Substitutions in an antibody Fv directed at an HMA domain

Target, an HMA domain-containing protein from Lachnospiraceae (possibly a single domain of it): MLDVQREEIAAAKIKRKKRKLTGPVIAKKTMFITGMHCEHCVQSVTDSLNRIDGVSARVDLNKSCAEISLDREIGEDILICAVEKAGFLVESIQS

Starting Fv: VH: EVQLQQSGAELVRPGALVKLSCKASGFTITNARMHWVKQRPEQGLEWIGWINPRTGNTIYDPRFRGKASITADTSSNTAYLQLSSLTSEDAAVYYCATGTRDFPKVLAYWGQGTTLTVSA VL: DIQMTQSPSSLFASLGGKVTITCKASQDIYNMLAWFQHKPGKGPRLLIHYASTLHPGIPSRFSGSGSGRDYSFSISNLEPEDIATYYCLQSDKLSTFGGGTKLEIK

Backbone model:
Amino acid sequence: MLDVQREEIAAAKIKRKKRKLTGPVIAKKTMFITGMHCEHCVQSVTDSLNRIDGVSARVDLNKSCAEISLDREIGEDILICAVEKAGFLVESIQS
Amino acid sequence: EVQLQQSGAELVRPGALVKLSCKASGFTITNARMHWVKQRPEQGLEWIGWINPRTGNTIYDPRFRGKASITADTSSNTAYLQLSSLTSEDAAVYYCATGTRDFPKVLAYWGQGTTLTVSA
Amino acid sequence: DIQMTQSPSSLFASLGGKVTITCKASQDIYNMLAWFQHKPGKGPRLLIHYASTLHPGIPSRFSGSGSGRDYSFSISNLEPEDIATYYCLQSDKLSTFGGGTKLEIK
């Protein structure tokens, strides 16, 4: 019982963890990512993206993707590099 | 069947530069990370770094920055390790390795190794 | 940088026996740990990944366990073919091998 509750709480926190942007959202992207198999993987990707100024990301392990909101112009190469430096493969990015 | 075929043994002089190759078959390297590993008898295995061949992005262990350069040629399905300013510390067997698409950090496949000898 | 401390550096064991090798990480690596067998003249062979998951084709007499910073690897029913050097590898941040354990069987 406690282990199930802990897992549900952790999953909810991961899905809702977002960095607050300082400006209005000007673009949204969905990044599809291969190699995420646990909550720690999700946290690693989330942290890597959210370190970028102007990026707010939420990772969905079940959909194997990151939902990315941007408040400024940021190149897709910068977003891809952040995730790949964390050790995961970026499959594609959709706007 | 996945195979990693490495280039042959190298004998080089101190201060020189060498480029080692690792040709993949049975998969396309753009779907993977290509890793390089150094093996010396007294030091064991040392992870050098990896490349994502699709994007060209690389990551290195800090101890190999300035020493190693990892590149890839997607048209030939080949990864490369370039070593510069060679010293006796660089004499080793060098392996390439890769994971699967789903587990890119899990080094399931390895090349046969390339022996690098550095002699005056 | 994550440091990996592998113990012992060498082992002697008897055929049919059991050995245990440990790796300790300098920080939590969240089970991002693999075990490899390395024999002279060959590339390393993956035995276990994610701390305890046996790689396909590897005999079940190989096993791994642990979490956090502390991980163990065991071989039961030792066979002559198990003579090799064994390494752990963390892959949470960058990748770092342990120092290796040379296994000899008498």

The site spanned a target loop containing His37, the helix beginning at His40, and a stretch running from the helical Glu84 through Gly87 and Phe88 into the strand carrying Leu89 and Glu91. In the starting design, heavy-chain Asn52, Thr55 and Asn57 hydrogen-bonded to Glu84, CDR-H3 reached from His37 to Glu91, and the light chain met His40.

All structures and effects reported here came from a computational model and remain plausible but untested predictions. Residues are numbered sequentially along each chain, not by an antibody scheme. Each mutant was made from, and compared with, the best design at that point, called the template.

Mutant 1. Heavy-chain P104A was expected to reduce affinity greatly. Pro104, in CDR-H3, had rested against target Leu89, and with alanine the complex could not be modelled reliably. Proline offers a nonpolar ring and also restricts the backbone, so the substitution may have cost both a hydrophobic contact and the shape of the loop.

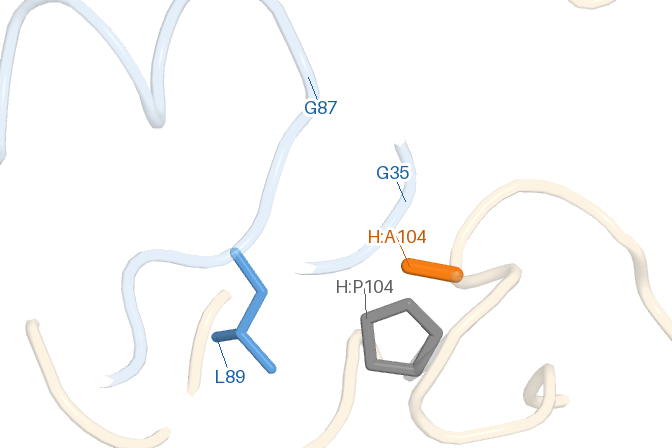
Heavy-chain P104A near target Gly35, Gly87 and Leu89, with the old side chain in gray, the new one in orange and target residues in blue. Here and below, any dashes link polar atoms that lie close in one sampled model; some don't hold up in repeat predictions, and the text doesn't count them.

Mutant 2. Together, heavy-chain A32E, W50H and R101G were predicted to lower affinity sharply. Ala32 had made no lasting contact, Trp50 had grazed target Glu84 and Gly87, and Arg101 had formed a salt bridge with target Glu91. No dependable binding geometry emerged. Added negative charge, a smaller ring and a missing salt bridge were all possible causes, but they could not be separated.

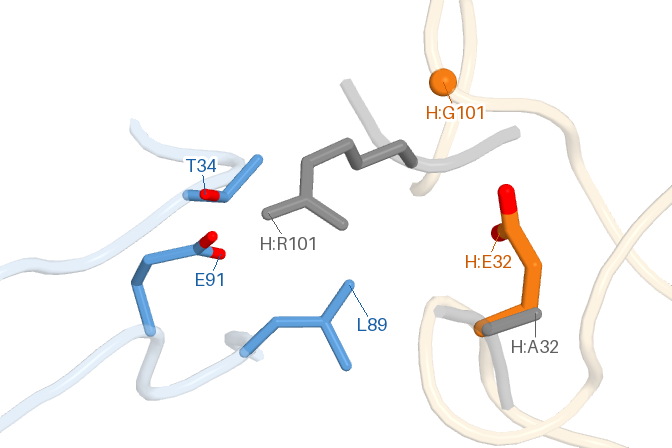
Heavy-chain R101G and A32E, laid onto the template's pose, with target Thr34, Leu89 and Glu91.

Mutant 3. A reduction in affinity was expected from heavy-chain K105T. Lys105, in CDR-H3, had hydrogen-bonded to the backbone of target Ala86 and lain against Gly87, where the helix ends. The mutant's placement was uncertain, but short, branched threonine probably could not span the same distance.

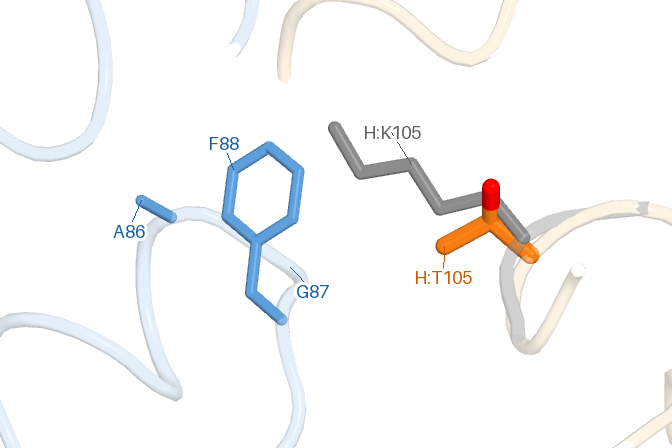
Heavy-chain K105T, laid onto the template's pose, with target Ala86, Gly87 and Phe88.

Mutant 4. With light-chain Y30G, expected affinity fell steeply. Tyr30, in CDR-L1, had packed against target His40, and the model found no convincing arrangement without it. Glycine leaves no side chain to cover the histidine and makes a loop more flexible, either of which could have mattered.

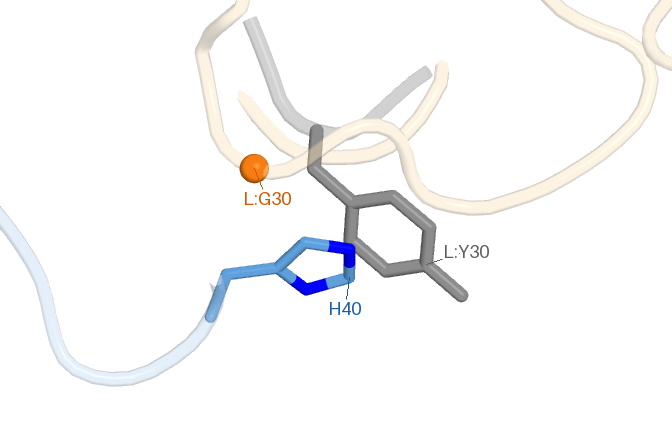
Light-chain Y30G beside target His40.

Mutant 5. Heavy-chain R33M and D102E, combined with light-chain M32F, were expected to enhance affinity greatly, and this mutant became the template. Light-chain Met32 had made no consistent contact, whereas Phe32 packed against target Cys38, His40 and Cys41, a surface suited to a broad nonpolar ring. In CDR-H1, Met33 kept the contact that Arg33 had made with target Leu89, but gave up packing on Glu84 and a hydrogen bond to the Phe88 backbone. Heavy-chain Glu102 retained the main-chain hydrogen bond from Asp102 to target His37. Better hydrophobic packing was a reasonable explanation, although no single substitution could be credited.

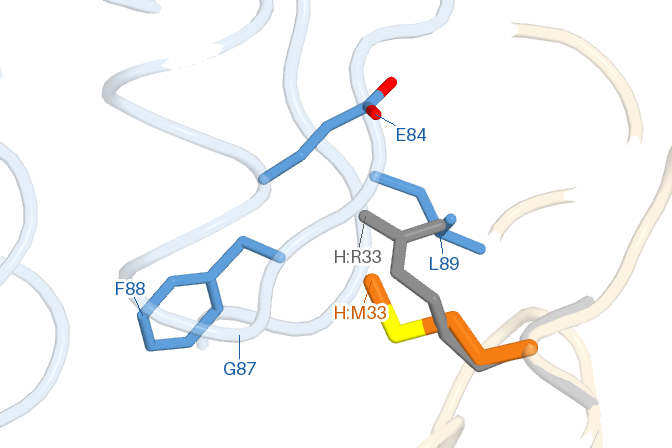
Heavy-chain R33M with target Glu84, Gly87, Phe88 and Leu89.

Mutant 6. Heavy-chain R101K left expected affinity essentially unchanged and was not kept. Lysine preserved the salt bridge to target Glu91 while losing the contact that arginine made with Leu89 in this template. Either long, positively charged side chain appeared to serve.

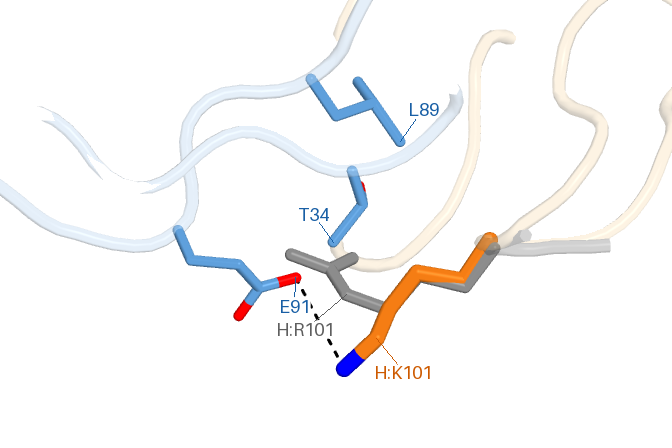
Heavy-chain R101K with target Thr34, Leu89 and Glu91.

Mutant 7. Little change in affinity was predicted for heavy-chain F103R, so the template stood. Phe103 had packed against target His37, which arginine only brushed. This ring contact apparently contributed little, or its loss was offset in a way the contacts did not show.

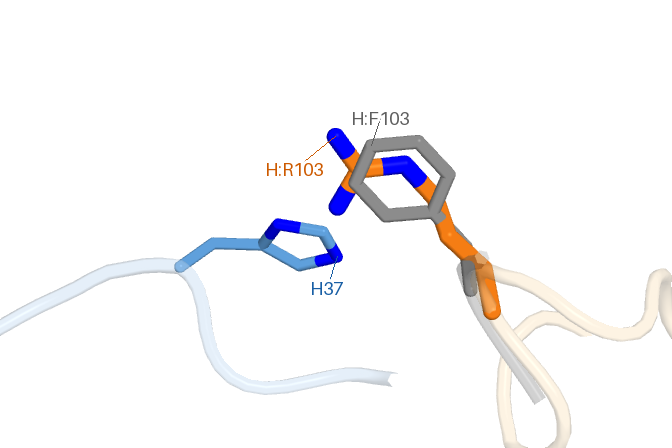
Heavy-chain F103R beside target His37.

Mutant 8. Light-chain Y50F was expected neither to enhance nor to reduce affinity, and it was not retained. Tyr50, in CDR-L2, had made only glancing contact with target Cys38, and phenylalanine made no persistent contact. The hydroxyl group seemed dispensable in this template.

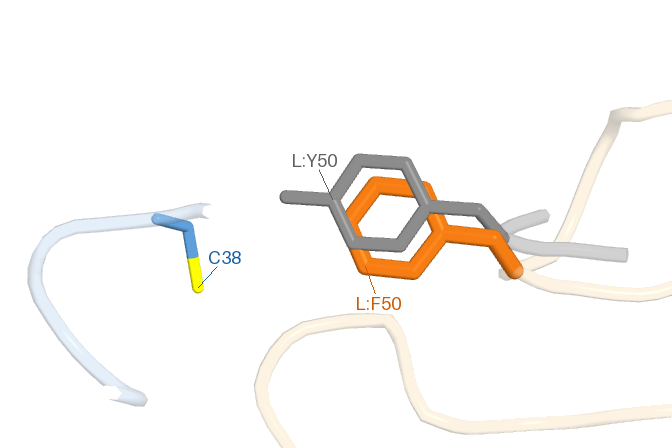
Light-chain Y50F beside target Cys38.

Mutant 9. Heavy-chain R54I was expected to reduce affinity. Arg54, in CDR-H2, had hydrogen-bonded to the backbone of target Val90, while isoleucine no longer engaged the target. An exposed stretch of backbone offers polar partners, which a short hydrocarbon side chain cannot satisfy, and this may account for the loss.

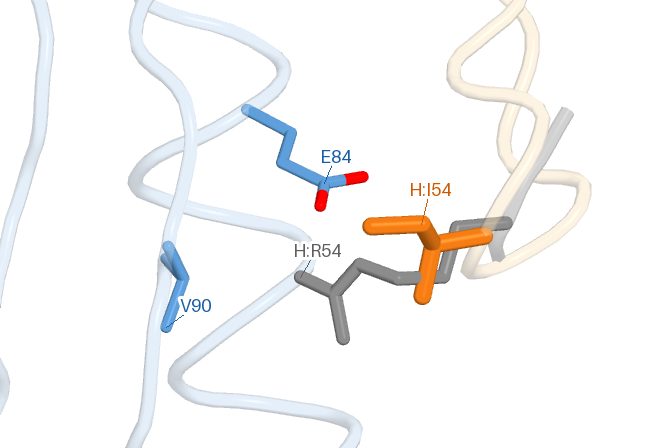
Heavy-chain R54I with target Glu84 and Val90.

Mutant 10. Light-chain Y30R was expected to enhance affinity and was carried forward in the new template. Tyrosine had contacted only target His40. Arginine kept that packing, added a hydrogen bond from its own backbone to His40, and extended along the helix over Ser44 to form a salt bridge with Asp47. Its length and charge probably suited this helix face.

Other contacts shifted too. Heavy-chain Met33 and Asn57 gained packing on target Glu84, and heavy-chain Lys105 regained its hydrogen bond to the Ala86 backbone. Heavy-chain Asn57 left target Cys81, light-chain Phe32 left Cys38, and light-chain Asp92 lost its hydrogen bond to His40.

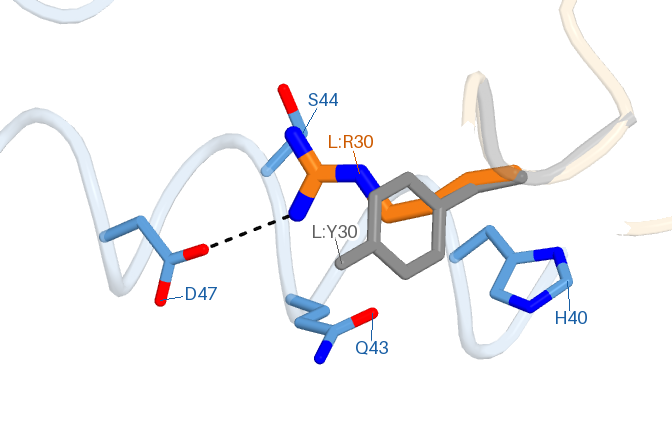
Light-chain Y30R, with the old binder laid onto the new pose, beside target His40, Gln43, Ser44 and Asp47.

Mutant 11. Combining heavy-chain N57D and R101P with light-chain R30T brought a large drop in expected affinity. Asn57 had hydrogen-bonded to target Glu84, Arg101 by now rested on Thr34, and Arg30 had paired with Asp47. The mutant could not be positioned with confidence. Aspartate could have repelled Glu84, proline could have distorted CDR-H3, and threonine could not form the salt bridge, but their individual shares were unknown.

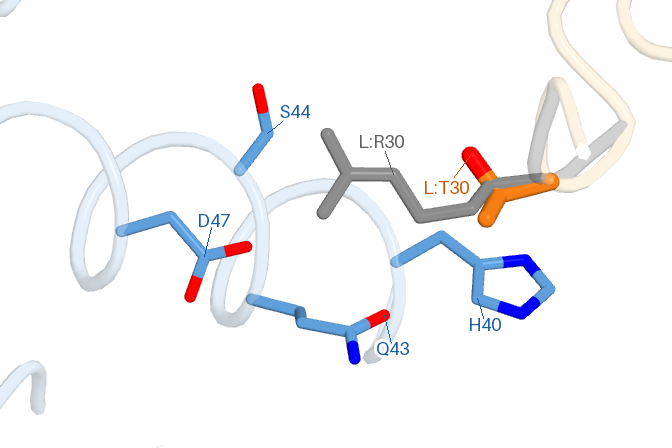
Light-chain R30T, laid onto the template's pose, with target His40, Gln43, Ser44 and Asp47.

Mutant 12. For heavy-chain K105H, the prediction was a marked reduction in affinity. Lys105 had hydrogen-bonded to the target Ala86 backbone and packed along Gly87 and Phe88, and no reliable complex was obtained with histidine. Its rigid, polar ring may have fitted poorly where lysine had laid a flexible aliphatic chain.

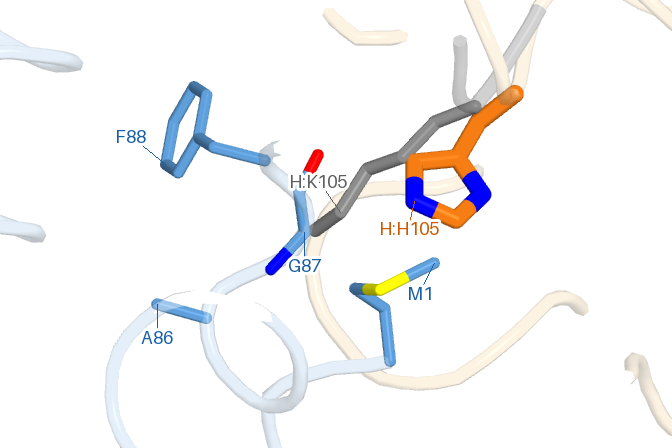
Heavy-chain K105H with target Met1, Ala86, Gly87 and Phe88.

Mutant 13. Heavy-chain R101G, E102D and K105G were jointly expected to reduce affinity severely. The original residues had contacted target Thr34, His37 and the Ala86 to Phe88 stretch, respectively, and the mutant's binding mode was unresolved. Two glycines would remove long side chains and probably loosen CDR-H3, although this mutant isolated none of the substitutions.

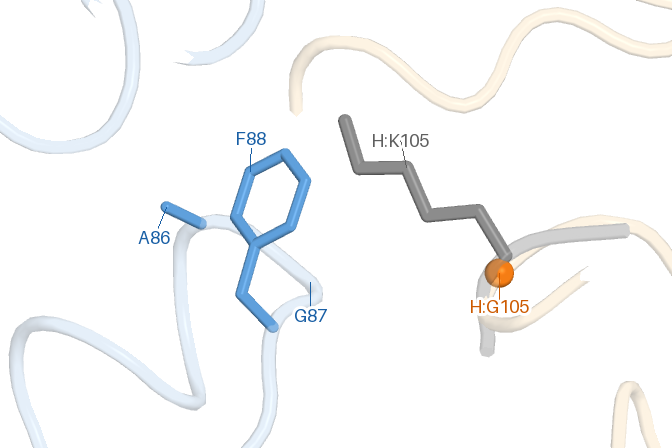
Heavy-chain K105G, laid onto the template's pose, with target Ala86, Gly87 and Phe88.

Mutant 14. Light-chain F32L was predicted to weaken binding substantially. Phe32 had covered target His40 and Cys41, and leucine yielded no trustworthy pose. Since leucine is also hydrophobic, and methionine had made no stable contact here, the size and flat shape of the ring were probably what counted.

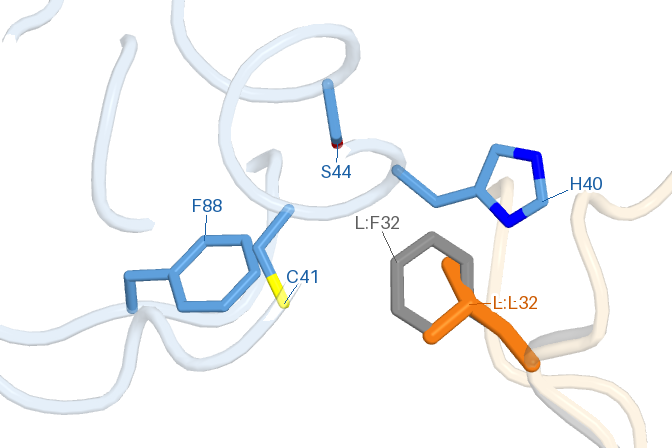
Light-chain F32L, laid onto the template's pose, with target His40, Cys41, Ser44 and Phe88.

Mutant 15. A large reduction in affinity was expected with heavy-chain E102L. Leucine kept the main-chain hydrogen bond to target His37, but the Fv shifted on the target. Heavy-chain Lys105 lost contact with target Phe88. Light-chain Arg30 exchanged its own backbone hydrogen bond to His40 for one to the backbone of His40, and its packing on Ser44 for a hydrogen bond. An acidic or polar side chain at heavy-chain position 102 may have helped to hold the pose, though its direct contacts did not explain how.

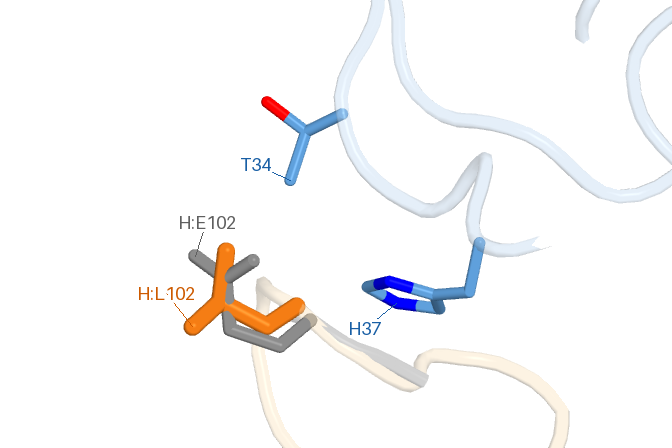
Heavy-chain E102L with target Thr34 and His37.

Mutant 16. Heavy-chain E102D made no appreciable difference to expected affinity, and glutamate stayed in the template. Both residues formed the same main-chain hydrogen bond to target His37. Set beside the leucine result, this suggested that acidic character mattered more than length, and that D102E had contributed little to mutant 5.

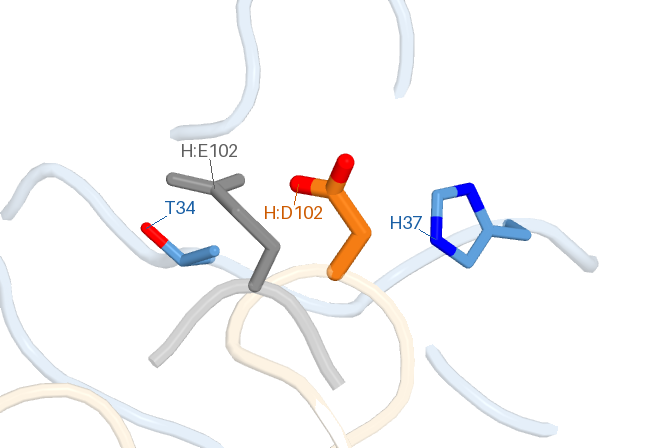
Heavy-chain E102D with target Thr34 and His37.

Mutant 17. Heavy-chain N52S and K105L, together with light-chain R30Y, were expected to leave affinity about level and were not adopted. Ser52 kept the hydrogen bond to target Glu84 but lost the packing. Leu105 contacted only Gly87, and Tyr30 only His40. Heavy-chain Trp50 gained packing on target Lys85, as did heavy-chain Thr55 on Ile80 and Cys81. Meanwhile, heavy-chain Asn57 lost its packing on Glu84, heavy-chain Glu102 its bond to His37, and light-chain Asn31 its contact with His40. The new packing may have offset these losses, and in this combination lysine was not essential at position 105.

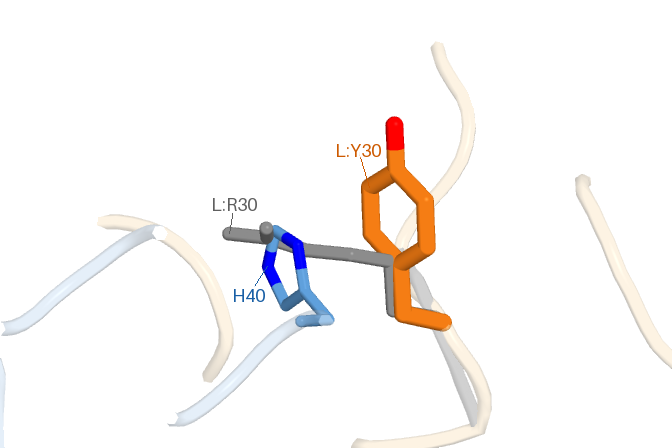
Light-chain R30Y, with the old binder laid onto the new pose, beside target His40.

The best design overall was mutant 10, carrying heavy-chain R33M and D102E and light-chain Y30R and M32F. Its interface was modelled with confidence, and its affinity was expected to be far higher than that of the starting Fv.

Final Fv: VH: EVQLQQSGAELVRPGALVKLSCKASGFTITNAMMHWVKQRPEQGLEWIGWINPRTGNTIYDPRFRGKASITADTSSNTAYLQLSSLTSEDAAVYYCATGTREFPKVLAYWGQGTTLTVSA VL: DIQMTQSPSSLFASLGGKVTITCKASQDIRNFLAWFQHKPGKGPRLLIHYASTLHPGIPSRFSGSGSGRDYSFSISNLEPEDIATYYCLQSDKLSTFGGGTKLEIK

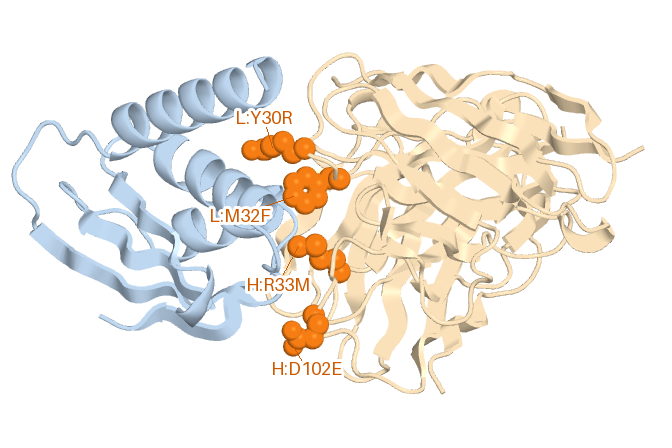
The final complex, with the target in pale blue, the Fv in pale orange and side chains that differ from the start as orange spheres.

For the target's His40 helix, the predictions favored an aromatic ring at light-chain position 32, over His40 and Cys41, and a large residue at light-chain position 30, preferably arginine reaching Asp47. Around target Gly87 and Leu89, they favored heavy-chain Pro104 and an aliphatic chain at position 105, where lysine also bonded to the Ala86 backbone and leucine was tolerated in one combination. Heavy-chain Met33 packed on this patch, although it was never tested alone. Target Glu84 was held by neutral hydrogen-bond donors at heavy-chain positions 52, 55 and 57. Either acidic residue suited heavy-chain position 102, and arginine was preferred to isoleucine at position 54, although its Val90 bond was not among the final contacts.

The predictions argued against glycine at light-chain position 30 and leucine at 32, and in the heavy chain against leucine at 102, alanine at 104, and threonine or histidine at 105. Every combination placing glycine or proline at heavy-chain position 101 also fared poorly, with the cause unassigned. There was more latitude for heavy-chain R101K and F103R and light-chain Y50F, though all were tested on an earlier template, before Tyr50 hydrogen-bonded to target His40.